# Fitting a nanobody to the strands of a SPOR domain

A surface made mostly of β-strands presents greasy and polar side chains next to one another. A binder must cover the first kind without stranding the second away from water or a hydrogen-bond partner. That is the problem posed by this site on a SPOR domain-containing protein from Bacillales, where methionine, leucines and aromatic rings lie among threonines and acidic residues.

The target sequence: MNAYTVMIETTPNKASAKKRFELLKSRHIHSRIATLHLDNQTYYSVQAGPFTQRKEALTQLDAIKKLGIRHAFITRNAQ

The starting binder, a 118-residue nanobody: QVQLVESGGGLVRPGGSLRLSCAASGSSVDFLLMGWYRQAPGKQRELVARIFRAGYIVYADSVKGRFTISRDNAKNAVYLQMNSLKPEDTAVYYCNALQVAPGRETYWGQGTQVTVSS

Backbone model:
């Protein structure tokens, strides 16, 4: 089963991630903040999904890019 | 299957420069980050530089001001310009990439040798 995640922003700055999350919430775009721990550094990753259908992920990605978040992108499971 | 292939290593005198390149082969996969680690004989692998897709960069303190990382998102490639090389930079340099999806996947290259010697 494929799963798609829209990667919106990944940053060591928690306040920046929270601001992004709140912007998306104000525009009725469901997202979450995940943590990544790499080499003793914490990163905050704002994500939408997972989606089981690529079309859903692409629709969400397009909406996010239209908010000016041009570096957003989709990841998928390795086969 | 994704494979990372490094190039650009070699032998150089102290004060010299090298440019390392790494490109992903296989299916088109968008990585959250790409970077370089290095491992000298008898030592643990250590981060040298990391660059996120959006351009945020991290350097190890020991290389700041001497090394510059960059990436080409369209090519899934990452580069390391290494200037003012010191004998302490001698190591095998490994390309690294991280894909974040349900489940986290990390990819490593096989490494390229950099030797800084008189």
């Amino acid at each position: 089963m494929n799963a798609y995640t829209v990667m919106i922003e990944t940053t060591p700055n928690k306040a920046s991630a929270k601001k992004r999350f709140e912007l998306l919430k104000s525009r009725h775009i469901h997202s979450r903040i995940a943590t990544l721990h790499l080499d003793n550094q914490t990163y905050y990753s704002v994500q939408a999904g997972p989606f089981t259908q690529r079309k859903e992920a692409l629709t969400q990605l397009d909406a996010i890019k239209k908010l000016g978040i041009r570096h957003a992108f989709i990841t998928r499971n390795a086969q | 299957q994704v494979q990372l292939v490094e190039s650009g290593g070699g032998l150089v005198r102290p004060g010299g420069s090298l440019r390392l390149s790494c490109a992903a082969s296989g299916s088109s996969v968008d990585f959250l980050l790409m970077g370089w680690y290095r491992q000298a004989p008898g030592k643990q692998r250590e981060l040298v530089a990391r660059i996120f897709r959006a351009g945020y960069i991290v350097y190890a303190d020991s290389v700041k001001g001497r090394f510059t990382i960059s990436r080409d998102n369209a090519k899934n490639a990452v580069y390391l310009q290494m200037n003012s090389l010191k004998p302490e930079d001698t190591a095998v340099y490994y390309c690294n990439a991280l894909q974040v999806a349900p489940g986290r996947e990390t990819y490593w290259g096989q490494g390229t040798q950099v030797t800084v010697s008189s």

Residues are numbered sequentially along each chain, not by an antibody scheme. All structures and outcomes here come from a model's predictions of each interface, with nothing measured. Each design makes one swap in the template, meaning the best binder so far, and is compared with it.

## The loops near Leu38 and Ala78

We begin with L33D in CDR1, where the binder's leucine only grazes target Leu38. The design ranks higher and becomes the template. Asp33 has no lasting contact with the target, but the nanobody shifts: its Phe31 replaces Asp30 against target Phe73, Leu47 reaches target Asp39, and Ala54 reaches target Glu9. Binder Leu32 leaves target Thr10, and the salt bridge from binder Arg50 to target Asp39 is lost. The benefit probably comes indirectly, through this repositioning.

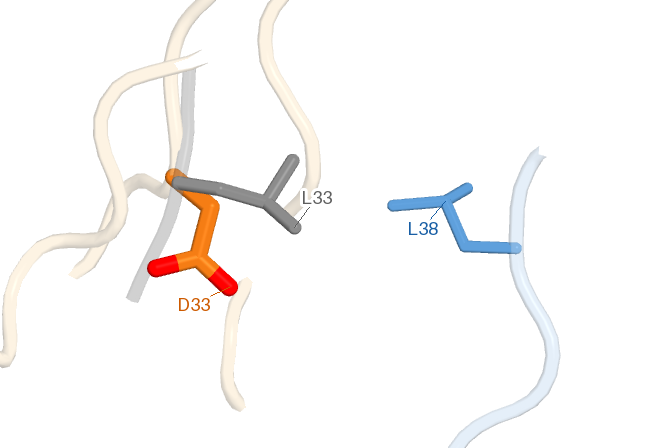
L33D near target Leu38, with the old side chain in gray, the new one in orange and target residues in blue. Each close-up shows one of several predicted models, with close polar atoms joined by dashes; some don't hold up in repeat predictions, and the text doesn't count them.

P102G removes a CDR3 proline that rests on target Ala78. Predicted affinity is essentially unchanged, so the template keeps its proline. The glycine forms a backbone-to-backbone hydrogen bond with target Asn77, and binder Ala101 meets target Thr75. These contacts may just offset the lost ring and a floppier loop.

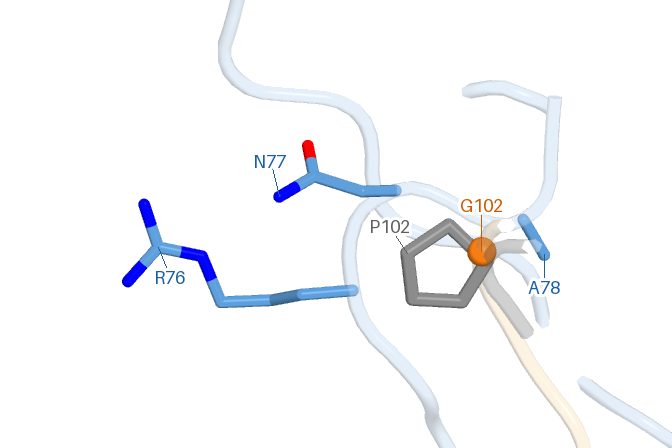
P102G with target Arg76, Asn77 and Ala78.

## CDR2 and Val100 against the strands

A54Y puts a large ring in CDR2, where the alanine's methyl group touches target Glu9. The result is a large predicted loss, and the model cannot place the binder with confidence. With no trustworthy contacts to read, we can only infer that tyrosine is too big for this spot.

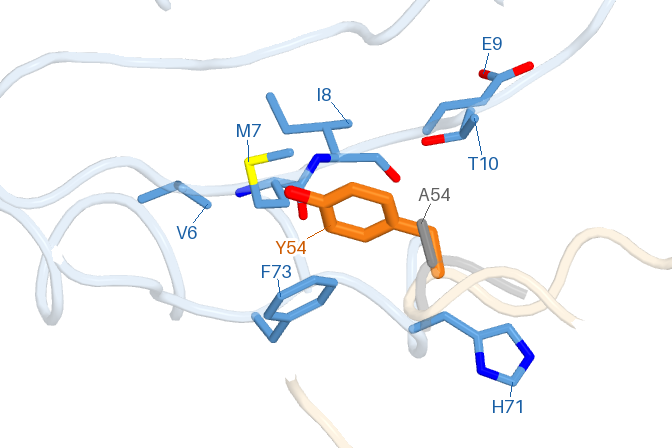
A54Y laid onto the template's pose, near target Met7, Glu9, His71 and Phe73.

Next door, R53P replaces an arginine that lies against target Phe73. This design ranks far lower and has no reliable docking position. Proline lacks a backbone NH and restricts the chain's angles, so it may distort CDR2 as well as giving up the arginine's contact.

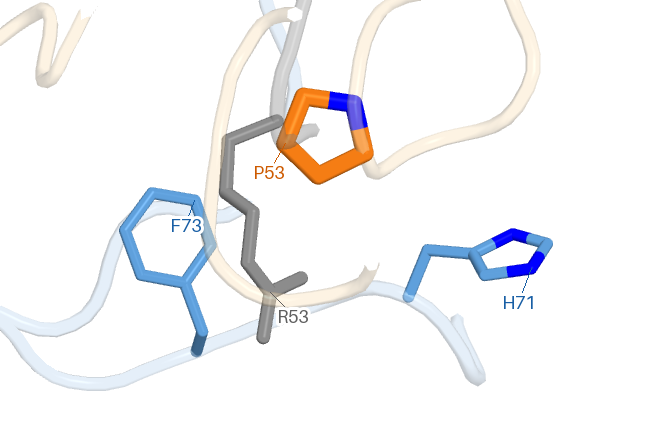
R53P with target His71 and Phe73.

F52Y adds a hydroxyl to a CDR2 ring nestled among target Thr10, Leu38 and Tyr43. The swap is predicted to impair binding severely, leaving the arrangement of the complex uncertain. A buried hydroxyl needs both room and a hydrogen-bond partner, and this largely nonpolar patch may offer neither.

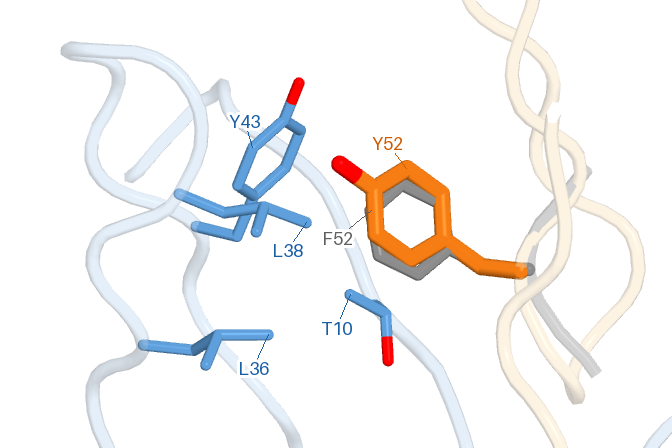
F52Y laid onto the template's pose, with target Thr10, Leu36, Leu38 and Tyr43.

G55E gives a charged side chain to a CDR2 glycine that only brushes target His71. Predicted affinity decreases sharply, and no convincing complex emerges. So faint a contact does not explain the result. Glycine can adopt backbone angles that strain other residues, and the loop may depend on that freedom.

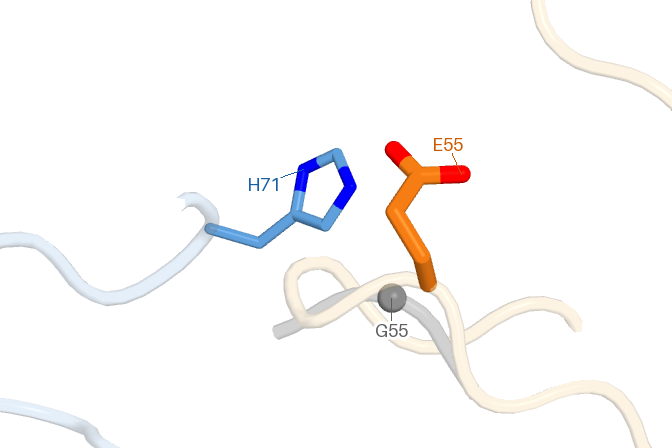
G55E beside target His71.

In CDR3, V100E replaces a valine that sits against target Met7 and Phe73. It ranks much lower, again without a dependable placement. The likely cost is that of pulling a carboxylate out of water and pressing it onto two hydrophobic side chains.

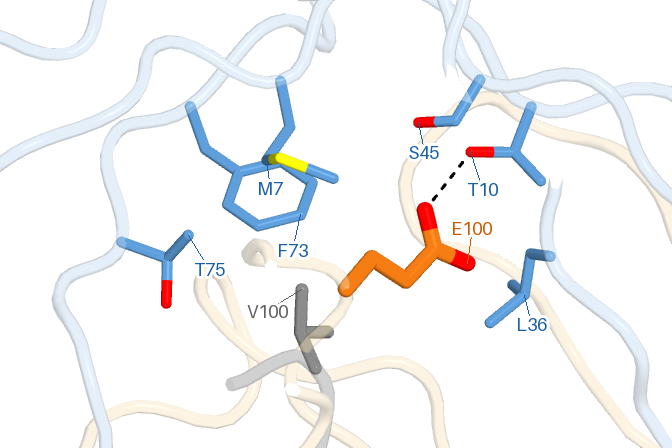
V100E with target Met7, Leu36, Phe73 and Thr75.

A54H returns to the alanine touching target Glu9, this time with an imidazole ring. The predicted loss is large, and the model is unsure where the nanobody sits. Histidine could in principle hydrogen-bond to glutamate, but its result matches tyrosine's, suggesting that bulk is the shared problem.

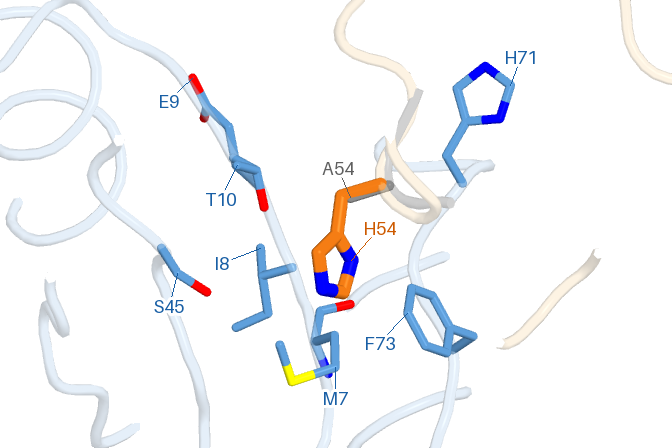
A54H laid onto the template's pose, near target Glu9, His71 and Phe73.

R53H puts the same ring in place of the arginine lying on target Phe73. It is predicted to improve binding, and the template now carries L33D/R53H. His53 touches both Phe73 and His71 of the target and hydrogen-bonds to the His71 backbone. Binder Ala54 also gains target His71, while binder Ala101 and Pro102 reach target Thr75 and Thr5, respectively. A compact ring with polar nitrogens seems well suited to covering aromatic neighbors while satisfying a backbone group.

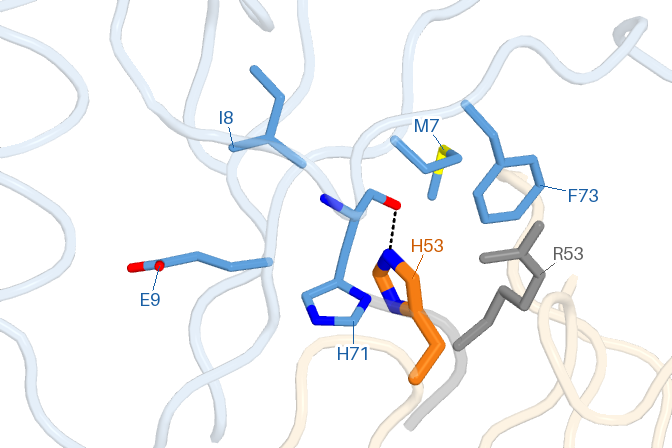
R53H with target Glu9, His71 and Phe73.

## The contacts at Ser45 and Pro12

R104V shortens a CDR3 arginine that lies along target Leu36 and hydrogen-bonds to target Ser45. Predicted affinity decreases steeply. Valine hardly reaches Leu36 and cannot make the hydrogen bond. Binder Leu98 and Val100 pick up contacts with the target's leucines, but in CDR2, Arg50 and Val58 lose target contacts and His53 loses its hydrogen bond. Arg104 thus appears to help seat the whole interface.

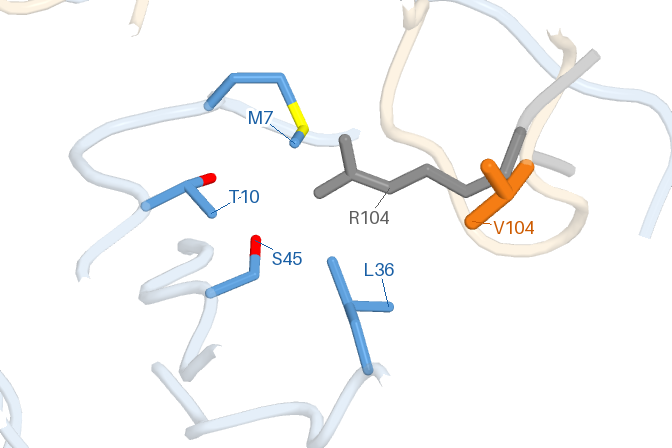
R104V with target Leu36 and Ser45.

Y56M substitutes a flexible chain for the CDR2 tyrosine resting on target Pro12. The design ranks far below the template. Methionine still touches Pro12, and binder Val58 joins it, but binder Leu47, Arg50 and Ala54 lose their contacts with target Asp39, Leu38 and Glu9, respectively. A flat aromatic face fits well against proline, and a flexible chain probably steadies the binder less effectively.

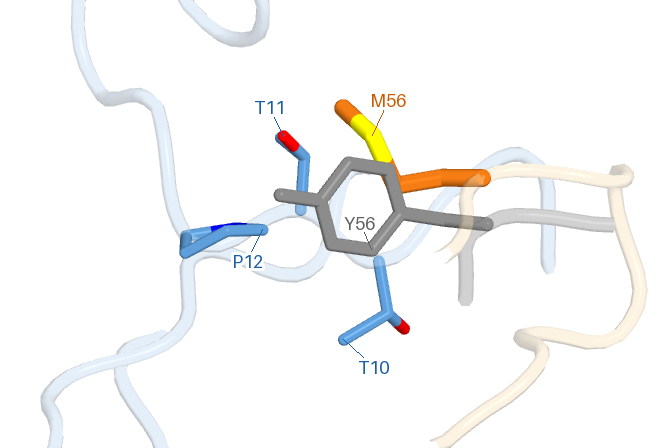
Y56M with target Thr10, Thr11 and Pro12.

R104F tries an aromatic ring where the arginine engages target Leu36 and Ser45. A large predicted loss follows. Phenylalanine touches target Ala34, Leu36 and Ser45, but offers no side-chain hydrogen bond, and the nanobody shifts. Binder Arg45 forms a salt bridge with target Asp39, while binder Tyr37 loses its hydrogen bond to that residue and Leu47 loses contact with it. Binder Arg50 moves from target Leu38 to hydrogen-bond with target Tyr43. Taken with the valine result, this suggests that neither a small nor a large nonpolar group replaces arginine's reach and polar tip.

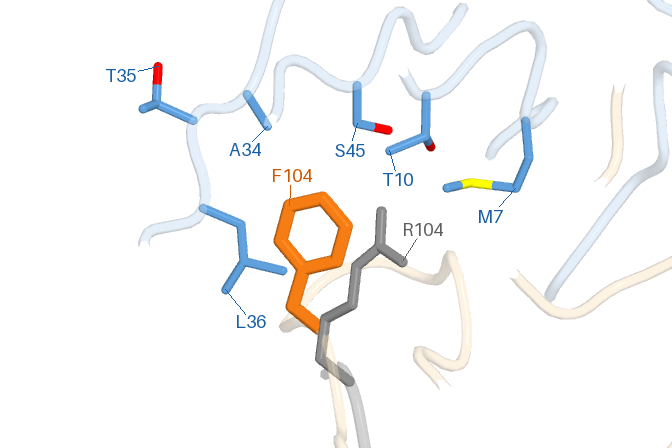
R104F with target Ala34, Leu36 and Ser45.

Y56F removes only the hydroxyl from the ring on target Pro12. This is predicted to impair binding, though less than methionine does. The Pro12 contact survives, so the contacts leave the difference unexplained. The order of tyrosine, then phenylalanine, then methionine suggests that both ring and hydroxyl contribute.

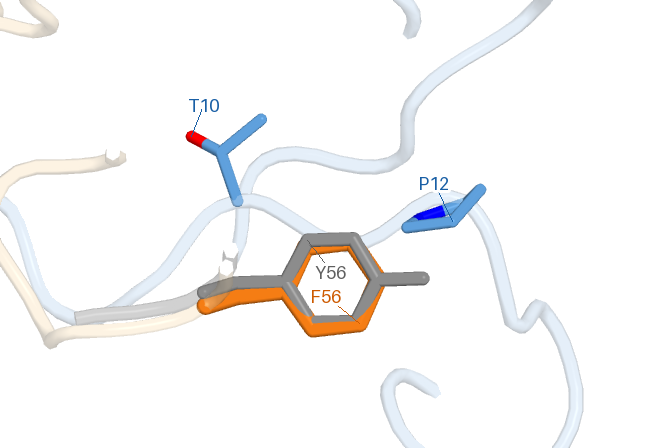
Y56F with target Thr10 and Pro12.

## Around Phe73 and the target's leucines

F31R exchanges a CDR1 ring lying on target Phe73 for a positively charged side chain. The swap brings a predicted gain and joins the template, now L33D/R53H/F31R. Arg31 touches the same Phe73, so no new partner accounts for the result. Arginine may form a cation–π interaction with the ring, or tolerate partial exposure to water better than phenylalanine.

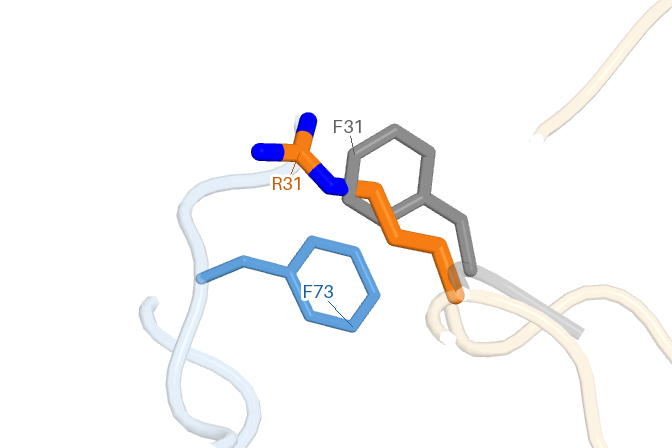
F31R beside target Phe73.

L98G strips the side chain from a CDR3 leucine in light contact with target Leu36 and Leu38. The design ranks lower. Glycine keeps no consistent target contact, and although binder Pro102 gains target Met7, binder Arg104 loses its hydrogen bond to target Ser45. The leucine may matter chiefly as a support for the shape of CDR3.

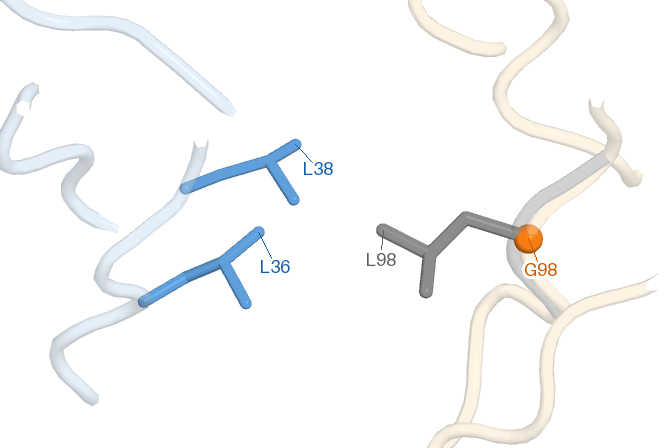
L98G with target Leu36 and Leu38.

H53R restores the original arginine in place of the histidine that touches target His71 and Phe73 and bonds to the His71 backbone. Predicted affinity decreases greatly, and the model no longer settles on a credible complex. Yet Arg53 was tolerated when binder position 31 held phenylalanine. With Arg31 present, two positive side chains may repel or crowd each other at Phe73, so the effect of a swap can depend on earlier ones.

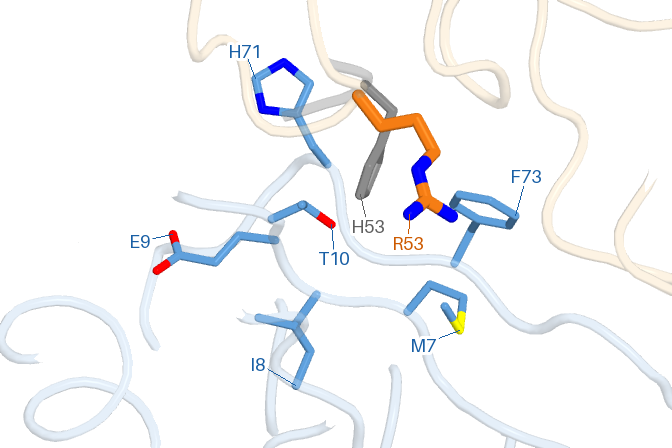
H53R laid onto the template's pose, with target Glu9, His71 and Phe73.

## What this target asks of a binder

The best design overall is F31R/L33D/R53H, which ranks far higher than the starting nanobody and has a confidently predicted interface.

Its sequence: QVQLVESGGGLVRPGGSLRLSCAASGSSVDRLDMGWYRQAPGKQRELVARIFHAGYIVYADSVKGRFTISRDNAKNAVYLQMNSLKPEDTAVYYCNALQVAPGRETYWGQGTQVTVSS

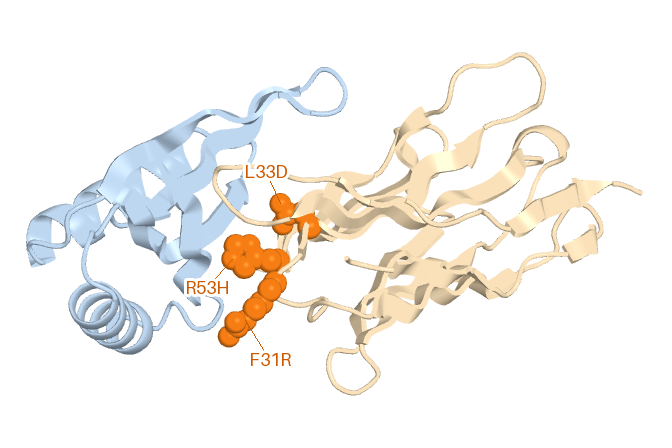
The whole final complex, with the target in pale blue, the binder in pale orange and the side chains that differ from the start as orange spheres.

The predictions favor surrounding target Phe73 with three kinds of binder side chain: arginine at 31, histidine at 53, which also bonds to the target's His71 backbone, and nonpolar valine at 100, which also covers target Met7. In the rest of CDR2, they favor phenylalanine at 52 against target Thr10 and Tyr43, a small alanine at 54, glycine at 55, and tyrosine at 56 on target Pro12.

In CDR3, the model prefers the long, polar-tipped Arg104 spanning target Leu36 and Ser45, with Leu98 as a likely support, while position 102 accepts proline or glycine. Aspartate is favored over leucine at binder position 33, apparently indirectly. Framework Tyr37 and Leu47 meet target Asp39, though neither was varied.

The predictions argue against rings at binder position 54, glutamate at 55 or 100, an added hydroxyl at 52 or a missing one at 56, and nonpolar replacements at 104. At position 53, they disfavor proline, and also arginine once Arg31 is in place.